# Fitting an antibody to a bacterial response regulator

How can a binder cover a surface where glutamates, arginines and glutamines lie among leucines? Nonpolar side chains benefit from burial, but their polar neighbors need new partners when water is displaced. Here an antibody Fv meets that problem on the helices and loops of a bacterial response regulator transcription factor.

Target sequence: MVTLRAAGEQSERQQGGNQALIEPLSERELEVLQLVAAGLSNREISERLFLALSTVKGHNRNIYDKLQVQRRTEAIARARELGIL

Starting antibody: VH: EVQLQESGPSLVKPSQTLSLTCSVTGDSSNIISWSWIRKFPGNKLEYMGYIMLLGNTNYHPSLKSRISITRDTSKNQHYLQLSSVTTEDTATYYCANLNQGYWGEGTLVTVSA VL: DIVLTQSPATLSVTPGDSVSLSCRASQSVRNELHWYQQKSHESPRLLIKYASTLQSGIPSRFSGSGSGTDFTLSINSVETEDFGMYFCQQGLRAIRTFGGGTKLEIK

A model of the two together, with the target as the first chain:
């Protein structure tokens, strides 16, 4: 649960959380994660970013591996816990 | 075609805040992060930071106490503020999205008394 | 920070020569190494992504190779329009870093 955070404080936590991962998310993976959290399907993400659907799925797999989760909803929740989102 | 254009003062005095605007035109739906990069007189490039679609920001550690990147989605603009500038902040400033390969034309900002 | 070291700092050549520019990373960036060209008074232009993927509109005389820590940009038969600065950039970390650049200049 992320509550009562100032904008600057949330930025620091996002930066610190990603850097604390064994393998941090890349900027592309962070962009994909933003769209995942905004509720876009993989097809919608592929259309939005002009990426092949298989590329988007690959990014998702990398994101899940780096966050150590198996599912989309877990990825969103874990990223919020870590301050990445 | 997407175009990025920087604007703002070309001369700023030491200790003041450098403020720049990036205006984005064209179909920019594939831009999910908005970033600033600067090039110093010796051709050194520094990635300053970004703001993401949902408002999350990330800044180069050396700039963290002085930098702010913000957006106005209604104007399709994003902004750089760099406080307490010194002559070492003299550089050409670019707005960009490296994931899509978009760069602005760049604007030279000189910090001088 | 991931430090990228480019060599040589300056490379003087005659048009028609073939050249190689080096970029070494302080730690593995896997294939997340990208190459840019920047001519005077212009914005950087992306040439190569992911170490070896030539970007649309870039002449085939440009190629990239390498992985991990050692990367090379090659230009086969340099043309007069190729003179300028070349930068490598790592994309492994969200806060990117750039190499110091190689200036390709006419001999």
């Amino acid at each position: 649960m992320v509550t009562l955070r100032a904008a600057g404080e949330q930025s620091e936590r996002q930066q610190g959380g990603n850097q604390a991962l064994i393998e941090p998310l890349s900027e592309r993976e962070l962009e994909v994660l933003q769209l995942v959290a905004a509720g876009l399907s993989n097809r919608e993400i592929s259309e939005r970013l002009f990426l092949a659907l298989s590329t988007v799925k690959g990014h998702n797999r990398n994101i899940y591996d780096k966050l150590q989760v198996q599912r989309r909803t877990e990825a969103i929740a874990r990223a919020r816990e870590l301050g990445i989102l | 075609e997407v175009q990025l254009q920087e604007s703002g003062p070309s001369l700023v005095k030491p200790s003041q805040t450098l403020s720049l605007t990036c205006s984005v035109t064209g179909d920019s739906s594939n831009i999910i992060s908005w970033s600033w990069i600067r090039k110093f007189p010796g051709n050194k490039l520094e990635y300053m930071g970004y703001i993401m679609l949902l408002g999350n920001t990330n800044y180069h550690p050396s700039l963290k106490s002085r930098i702010s990147i913000t957006r106005d989605t209604s104007k399709n603009q994003h902004y750089l503020q760099l406080s307490s500038v010194t002559t070492e902040d003299t550089a050409t400033y670019y707005c960009a999205n490296l994931n899509q390969g978009y760069w602005g034309e760049g604007t030279l900002v000189t910090v001088s008394a | 920070d991931i430090v990228l070291t480019q060599s040589p700092a300056t490379l003087s050549v005659t048009p028609g020569d073939s050249v190689s520019l080096s970029c070494r990373a302080s730690q593995s960036v896997r294939n997340e190494l990208h190459w840019y060209q920047q001519k005077s008074h212009e914005s950087p232009r992306l040439l190569i992504k992911y170490a070896s993927t030539l970007q649309s509109g870039i002449p085939s005389r440009f190629s990239g190779s390498g992985s991990g820590t050692d990367f090379t940009l090659s230009i086969n038969s340099v043309e007069t329009e190729d003179f300028g600065m070349y930068f490598c950039q790592q994309g492994l970390r969200a806060i990117r870093t750039f190499g110091g650049g190689t200036k390709l200049e006419i001999k």

All structures are computed, and each change in binding reflects how a prediction rates the variant's interface, with nothing measured. Numbering runs sequentially along each chain, and residues without a heavy-chain or light-chain label belong to the target. Each round is compared with the baseline, the best design so far.

## Round 1

Problem: What follows from heavy-chain M to F at position 52, in CDR-H2, with light-chain G to A at position 91, in CDR-L3?

Solution: The variant ranks far lower. Heavy-chain M52 lies against L30, E31 and Q34, while light-chain G91 grazes S26. After mutation, no reliable binding arrangement emerges. Either the rigid ring or the added methyl could crowd the interface.

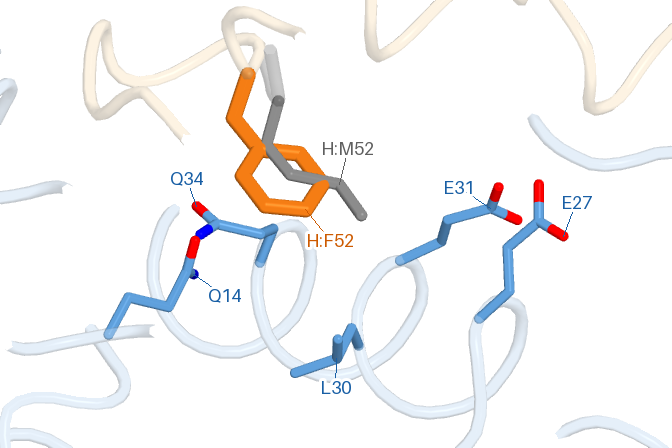
Heavy-chain M to F at position 52 near L30, E31 and Q34, with the old side chain gray, the new one orange and target residues blue. Throughout, dashed lines are the polar contacts of just the one model drawn; some don't hold up in repeat predictions, and the text doesn't count them.

## Round 2

Problem: How do heavy-chain S to I at position 29 (CDR-H1), heavy-chain N to S at position 99 (CDR-H3) and light-chain L to N at position 92 fare together?

Solution: They give a better predicted binder and enter the baseline. Heavy-chain I29 keeps a backbone hydrogen bond to R48 and adds packing against it. Heavy-chain S99 gives up asparagine's contacts with R28, retains a hydrogen bond to E31 and gains bonds to E27. Light-chain position 92 stays peripheral. A small hydroxyl may suit the two carboxylates, but no single mutation can take the credit.

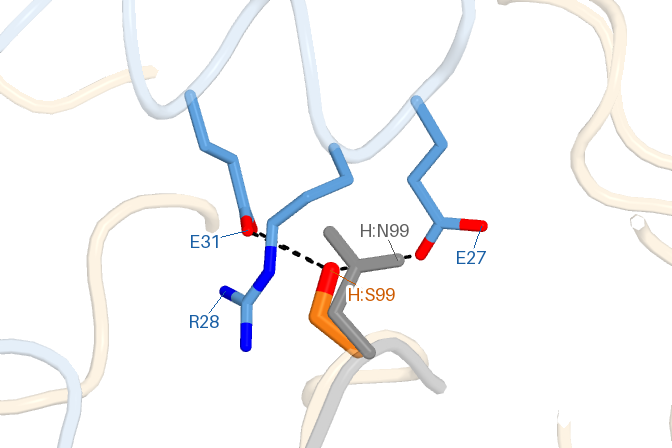
Heavy-chain N to S at position 99, with target E27, R28 and E31.

## Round 3

Problem: What does heavy-chain L to N at position 54, in CDR-H2, do?

Solution: It is strongly disfavored by the calculation. Heavy-chain L54 rests against Q34 and A37, and its backbone bonds to Q34. With asparagine, the complex cannot be modelled confidently, suggesting that this spot needs nonpolar cover that an amide cannot supply.

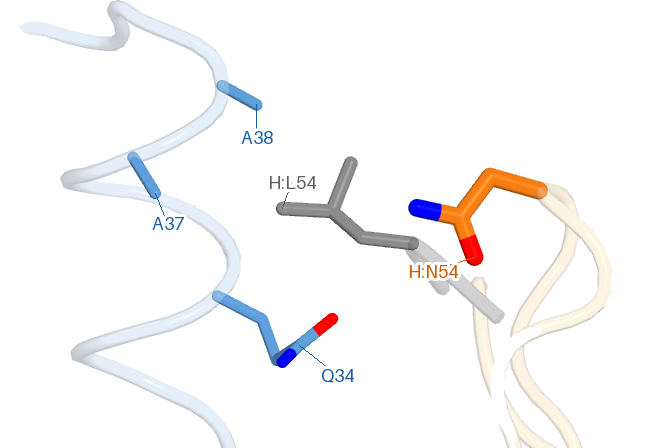
Heavy-chain L to N at position 54, overlaid on the earlier pose beside target Q34, A37 and A38.

## Round 4

Problem: What happens with heavy-chain I to E at position 29, L to Y at position 98 and Q to E at position 100?

Solution: The trio is expected to hurt. Heavy-chain E100 forms a salt bridge with R28, which glutamine only brushed. However, heavy-chain E29 loses the packing and backbone bond to R48, and heavy-chain Y98 finds no lasting partner. The antibody shifts, losing contacts with L49, F50 and A37, which may outweigh the new charge pair.

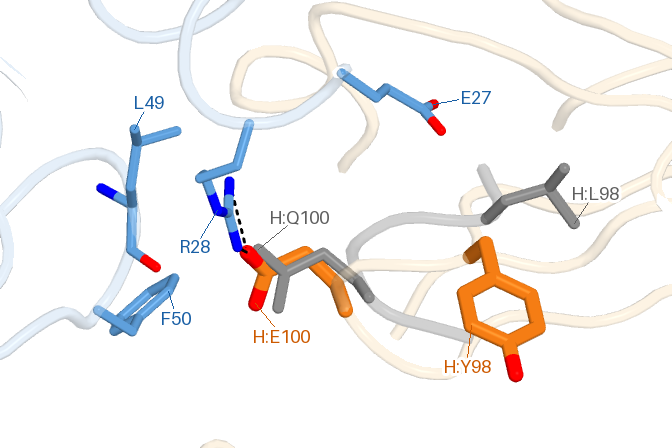
Heavy-chain Q to E at position 100 and L to Y at position 98, with target E27, R28, L49 and F50.

## Round 5

Problem: How does heavy-chain Q to D at position 100 fare alongside light-chain R to G at position 96, in CDR-L3?

Solution: The pair ranks higher and joins the baseline. Neither new residue touches the target consistently, and the salt bridge from light-chain R96 to E27 disappears. Instead, heavy-chain S33 and framework Y47 regain hydrogen bonds to E27 lost in round 2. Removing arginine may let these neutral donors reach the glutamate, though the two mutations are not separated.

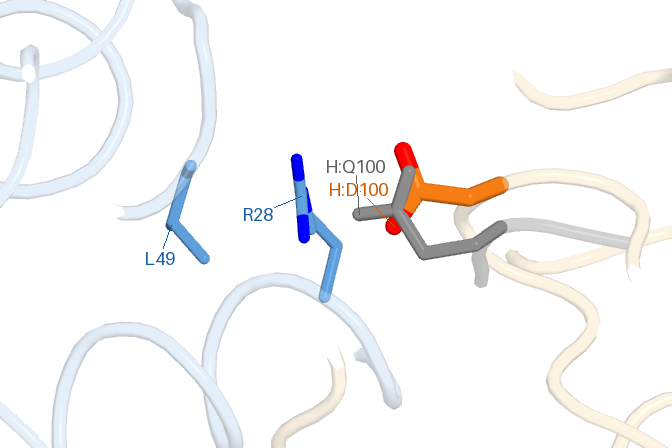
Heavy-chain Q to D at position 100, with target R28 and L49.

## Round 6

Problem: What comes of heavy-chain N to G at position 58 with light-chain R to G at position 30, in CDR-L1?

Solution: Predicted binding is about the same, so the baseline stands. Heavy-chain N58 only skims Q14, Q15 and L30, whereas light-chain R30 forms a salt bridge with E23. The glycines keep none of these contacts, suggesting that both side chains are dispensable.

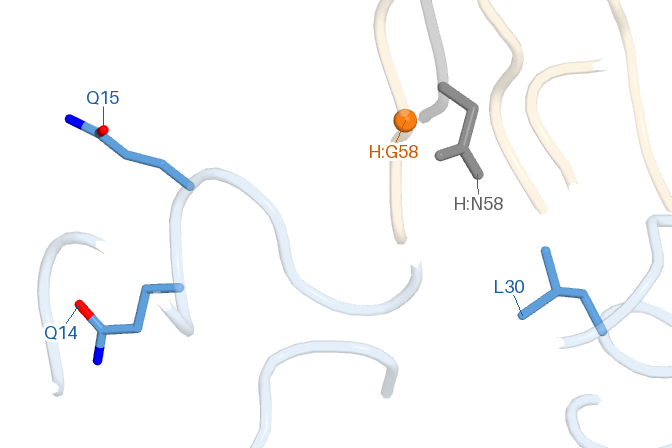
Heavy-chain N to G at position 58, with target Q14, Q15 and L30.

## Round 7

Problem: What is the effect of heavy-chain N to A at position 56, in CDR-H2?

Solution: The variant is expected to be a weaker binder. Heavy-chain N56 hydrogen-bonds to Q34 and packs against Q14 and L85. Alanine retains only the L85 contact, so the amide's reach and polarity probably matter.

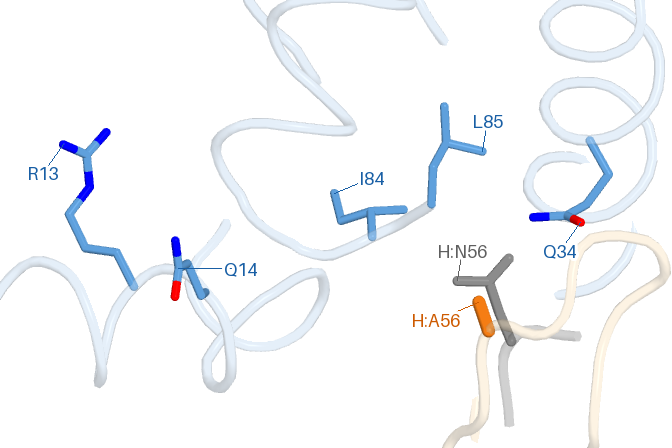
Heavy-chain N to A at position 56, with target Q14, Q34 and L85.

## Round 8

Problem: How does heavy-chain T to S at position 57 compare?

Solution: It ranks about level and is not kept. Threonine has only glancing contact with S11 and Q14, and serine has nothing persistent. The missing methyl apparently contributes little.

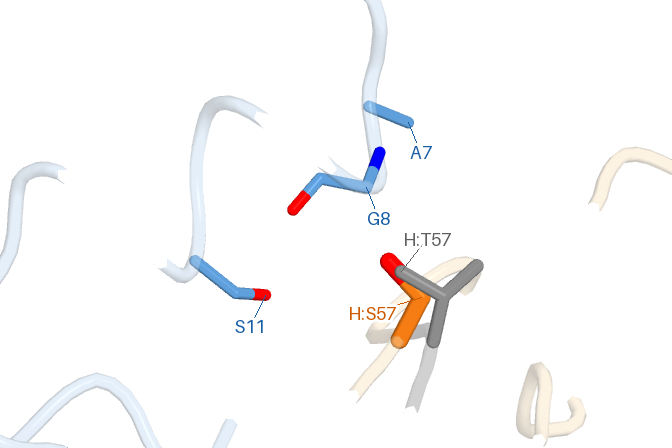
Heavy-chain T to S at position 57, with target A7, G8 and S11.

## Round 9

Problem: What does light-chain R to N at position 30 change?

Solution: The calculation shows no real preference, and the baseline stays. The salt bridge to E23 dwindles to a faint touch. As round 6 also suggests, this charge pair adds little, perhaps because water competes for both partners.

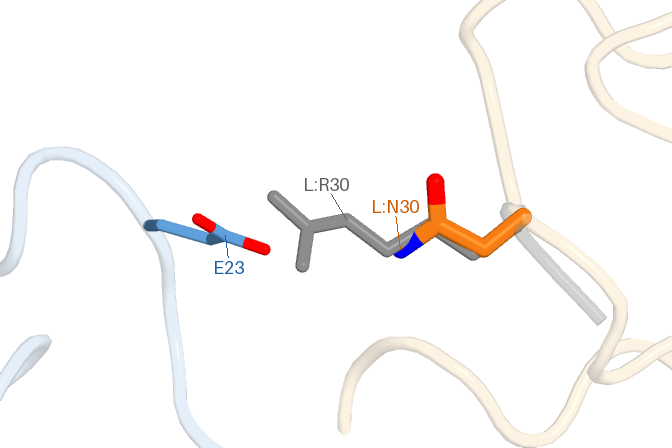
Light-chain R to N at position 30, with target E23.

## Round 10

Problem: What results from heavy-chain I to Y at position 32, in CDR-H1, with light-chain G to R at position 91 and N to S at position 92?

Solution: This is a much poorer predicted binder. Heavy-chain I32 nestles among E31, Q34, L35 and L49, but tyrosine holds none of them, and heavy-chain I29 loses R48. Light-chain R91 gains a salt bridge to E27, while light-chain S92 remains marginal. The ring may fit the isoleucine's niche badly, although the arginine could also disturb the fit.

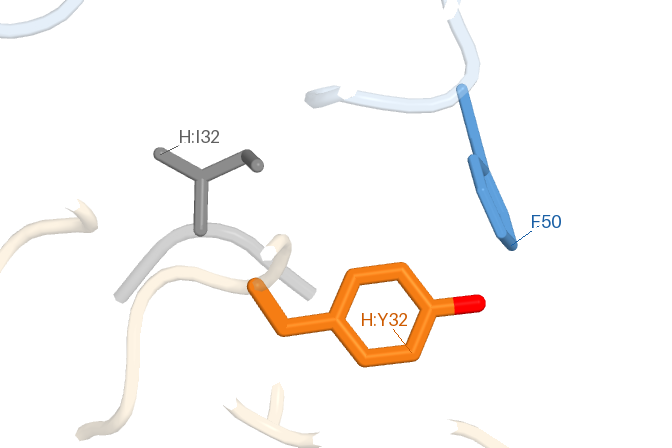
Heavy-chain I to Y at position 32 near target F50, with the old binder overlaid on the new pose.

## Round 11

Problem: How do heavy-chain I to L at position 32, heavy-chain N to F at position 56 and light-chain G to L at position 91 fare?

Solution: Together they rank lower. Heavy-chain L32 keeps E31, L35 and L49 but loses Q34. Heavy-chain F56 still lies against Q14 and L85 but cannot hydrogen-bond to Q34. Light-chain L91 adds a backbone bond to E27. A weaker hold on Q34 is a plausible cause, consistent with round 7.

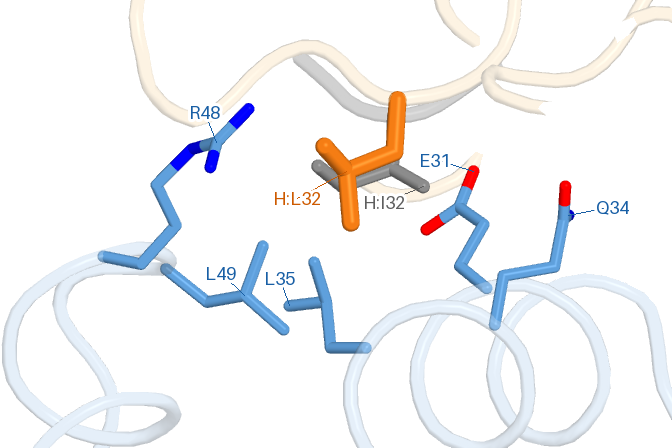
Heavy-chain I to L at position 32, with target E31, Q34, L35, R48 and L49.

## Round 12

Problem: What happens with heavy-chain I to S at position 29, restoring the starting residue?

Solution: Expected binding is essentially unchanged, and isoleucine stays. Serine loses the packing against R48 but preserves the backbone hydrogen bond. That packing therefore seems an unlikely explanation for the gain in round 2.

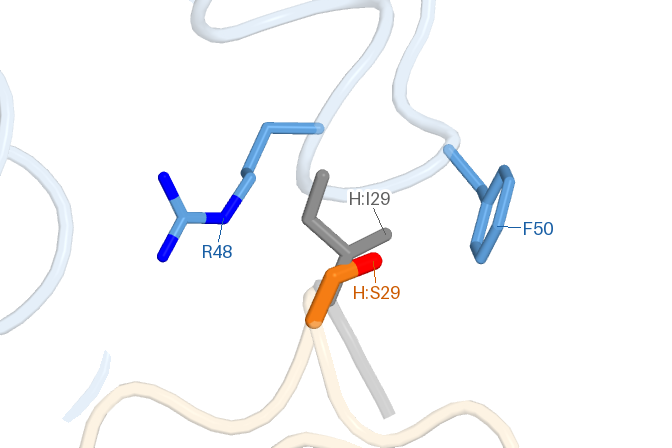
Heavy-chain I to S at position 29, with target R48 and F50.

## Round 13

Problem: What if heavy-chain I to S at position 29 accompanies light-chain G to S at position 91 and N to H at position 92?

Solution: The calculation strongly disfavors the combination. No dependable pose remains. Because the heavy-chain mutation is neutral alone, suspicion falls on the light-chain pair. Their predecessors only skirt E23, P24, S26 and E27, so lost contacts explain little; crowding or altered loop shape is possible.

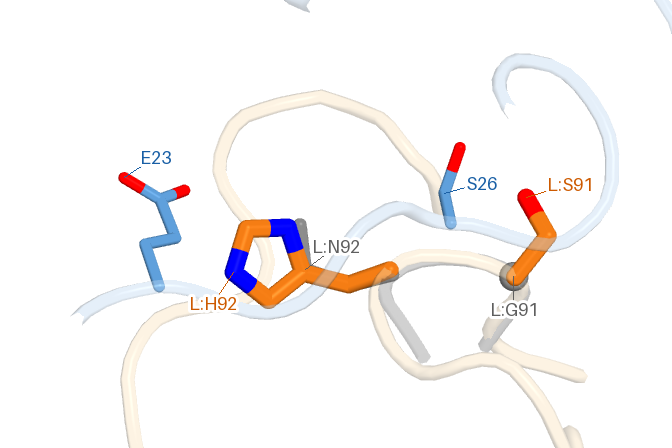
Light-chain G to S at position 91 and N to H at position 92, overlaid on the earlier pose beside target E23 and S26.

## Round 14

Problem: What does heavy-chain M to L at position 52 do?

Solution: It is expected to help, and the variant becomes the baseline. Methionine here touches L30 and Q34; leucine keeps both and adds E31. Its branched, less flexible side chain may fit this stretch of helix more snugly.

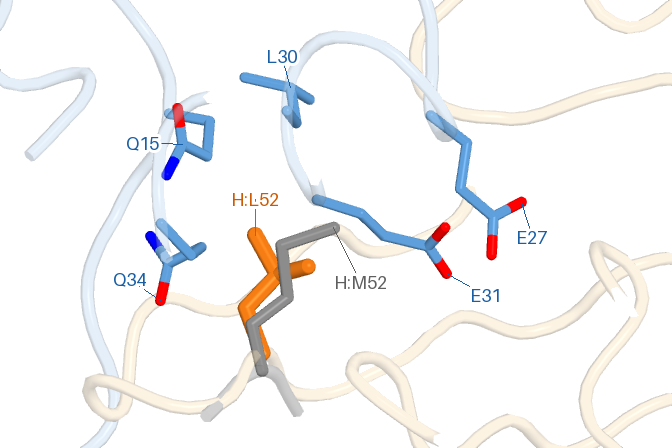
Heavy-chain M to L at position 52, with target L30, E31 and Q34.

## Round 15

Problem: What follows from heavy-chain S to A at position 35, heavy-chain L to Y at position 53 and light-chain N to H at position 92?

Solution: The design ranks much lower. Heavy-chain Y53 reaches L35, A38 and R48 but loses leucine's backbone bond to Q34. Heavy-chain A35 drops a slight contact with E27, and light-chain H92 settles against E23. Meanwhile heavy-chain I32 loses Q34, heavy-chain L52 loses L30, and heavy-chain S33 loses its bond to E27. The new packing may come at the expense of the central fit.

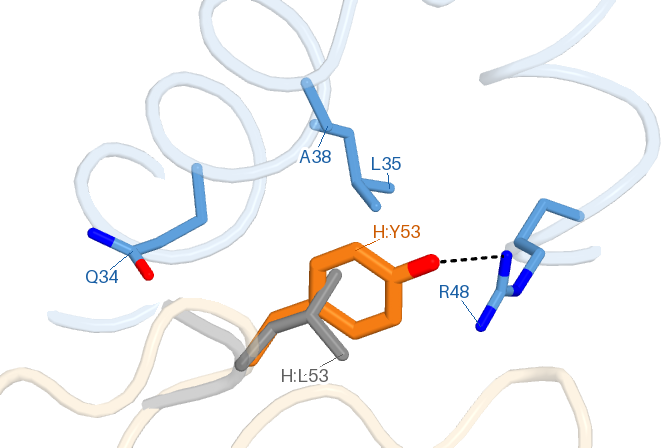
Heavy-chain L to Y at position 53, with target Q34, L35, A38 and R48.

## Round 16

Problem: How does heavy-chain S to G at position 99 fare?

Solution: A far weaker binder is predicted. Serine hydrogen-bonds to E31, as the starting asparagine does. Glycine offers no side-chain donor, and the model finds no convincing complex. An unsatisfied carboxylate or a looser CDR-H3 could be responsible.

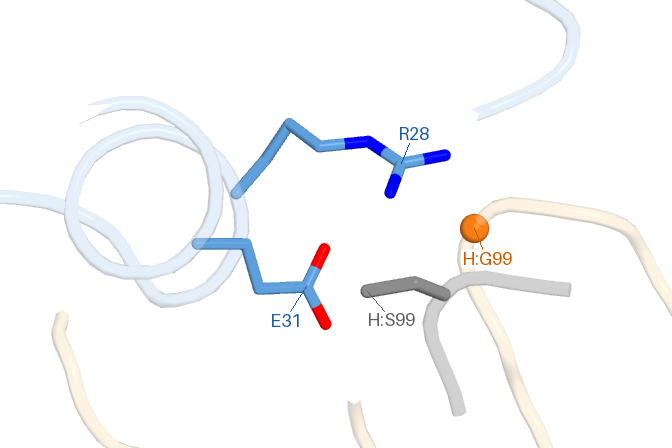
Heavy-chain S to G at position 99, with target R28 and E31.

## Round 17

Problem: What comes of heavy-chain S to R at position 99 with light-chain E to Y at position 32, in CDR-L1?

Solution: The pair is heavily disfavored by the calculation. In principle, arginine could pair with E31, and tyrosine would relieve the like-charge approach of light-chain E32 to E29. Yet the binding arrangement becomes uncertain. Either larger side chain may lack room.

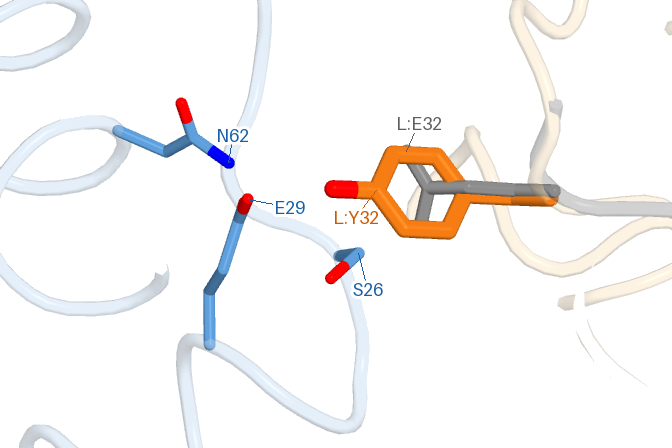
Light-chain E to Y at position 32, overlaid on the earlier pose beside target S26, E29 and N62.

## Round 18

Problem: What results from heavy-chain N to F at position 30 and L to I at position 52?

Solution: The result is a far poorer predicted binder. Heavy-chain F30 lies against R48, where asparagine met F50, and heavy-chain I52 keeps L30 and Q34 but loses E31. The antibody shifts, pulling heavy-chain I32 from Q34 and L49. Either the ring or isoleucine's branch near the backbone could drive this movement.

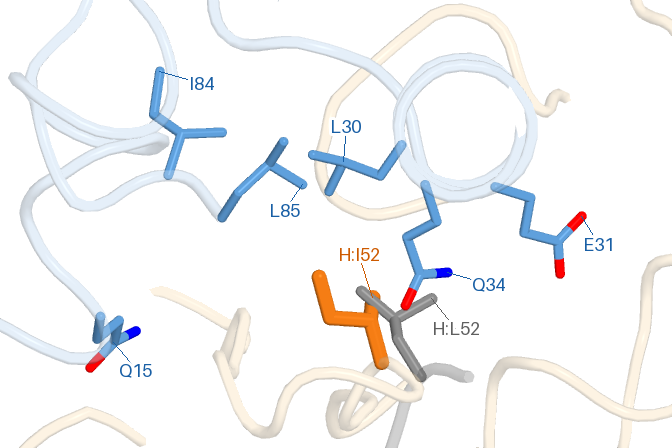
Heavy-chain L to I at position 52, with target L30, E31 and Q34.

## What this target wants

The best design is the round 14 baseline, which carries the mutations from rounds 2, 5 and 14 and ranks far higher than the start.

Final antibody: VH: EVQLQESGPSLVKPSQTLSLTCSVTGDSINIISWSWIRKFPGNKLEYMGYILLLGNTNYHPSLKSRISITRDTSKNQHYLQLSSVTTEDTATYYCANLSDGYWGEGTLVTVSA VL: DIVLTQSPATLSVTPGDSVSLSCRASQSVRNELHWYQQKSHESPRLLIKYASTLQSGIPSRFSGSGSGTDFTLSINSVETEDFGMYFCQQGNRAIGTFGGGTKLEIK

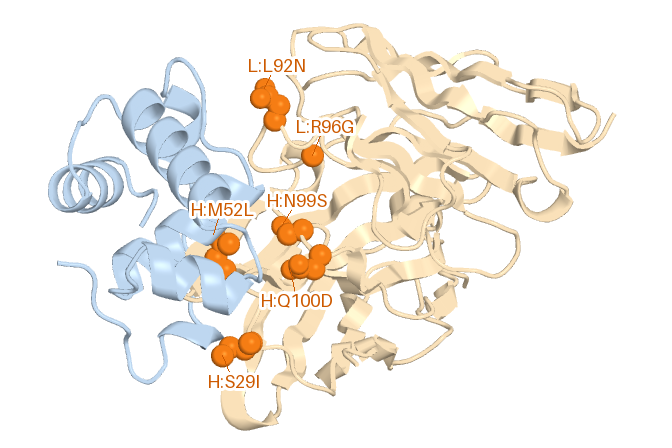
The final complex, with the target pale blue, the binder pale orange and side chains that differ from the start as orange spheres.

The predictions favor aliphatic side chains against the helix spanning L30 to L35: heavy-chain I32, which also reaches L49, together with heavy-chain L52 and L54. They also favor neutral hydrogen-bonding partners for that helix's polar groups. Heavy-chain S33 and Y47 serve E27, heavy-chain S33 and S99 serve E31, and heavy-chain N56 serves Q34, supported by the backbone of heavy-chain L53 and L54.

Heavy-chain positions 29, 57 and 58 and light-chain position 30 tolerate smaller residues, and salt bridges are no guarantee of better predicted binding. The clearest things to avoid are asparagine at heavy-chain position 54 and stripping the polar side chain from heavy-chain position 56 or 99. New aromatic rings and replacements for light-chain G91 appear only in disfavored combinations, so they call for caution, though none is tested alone.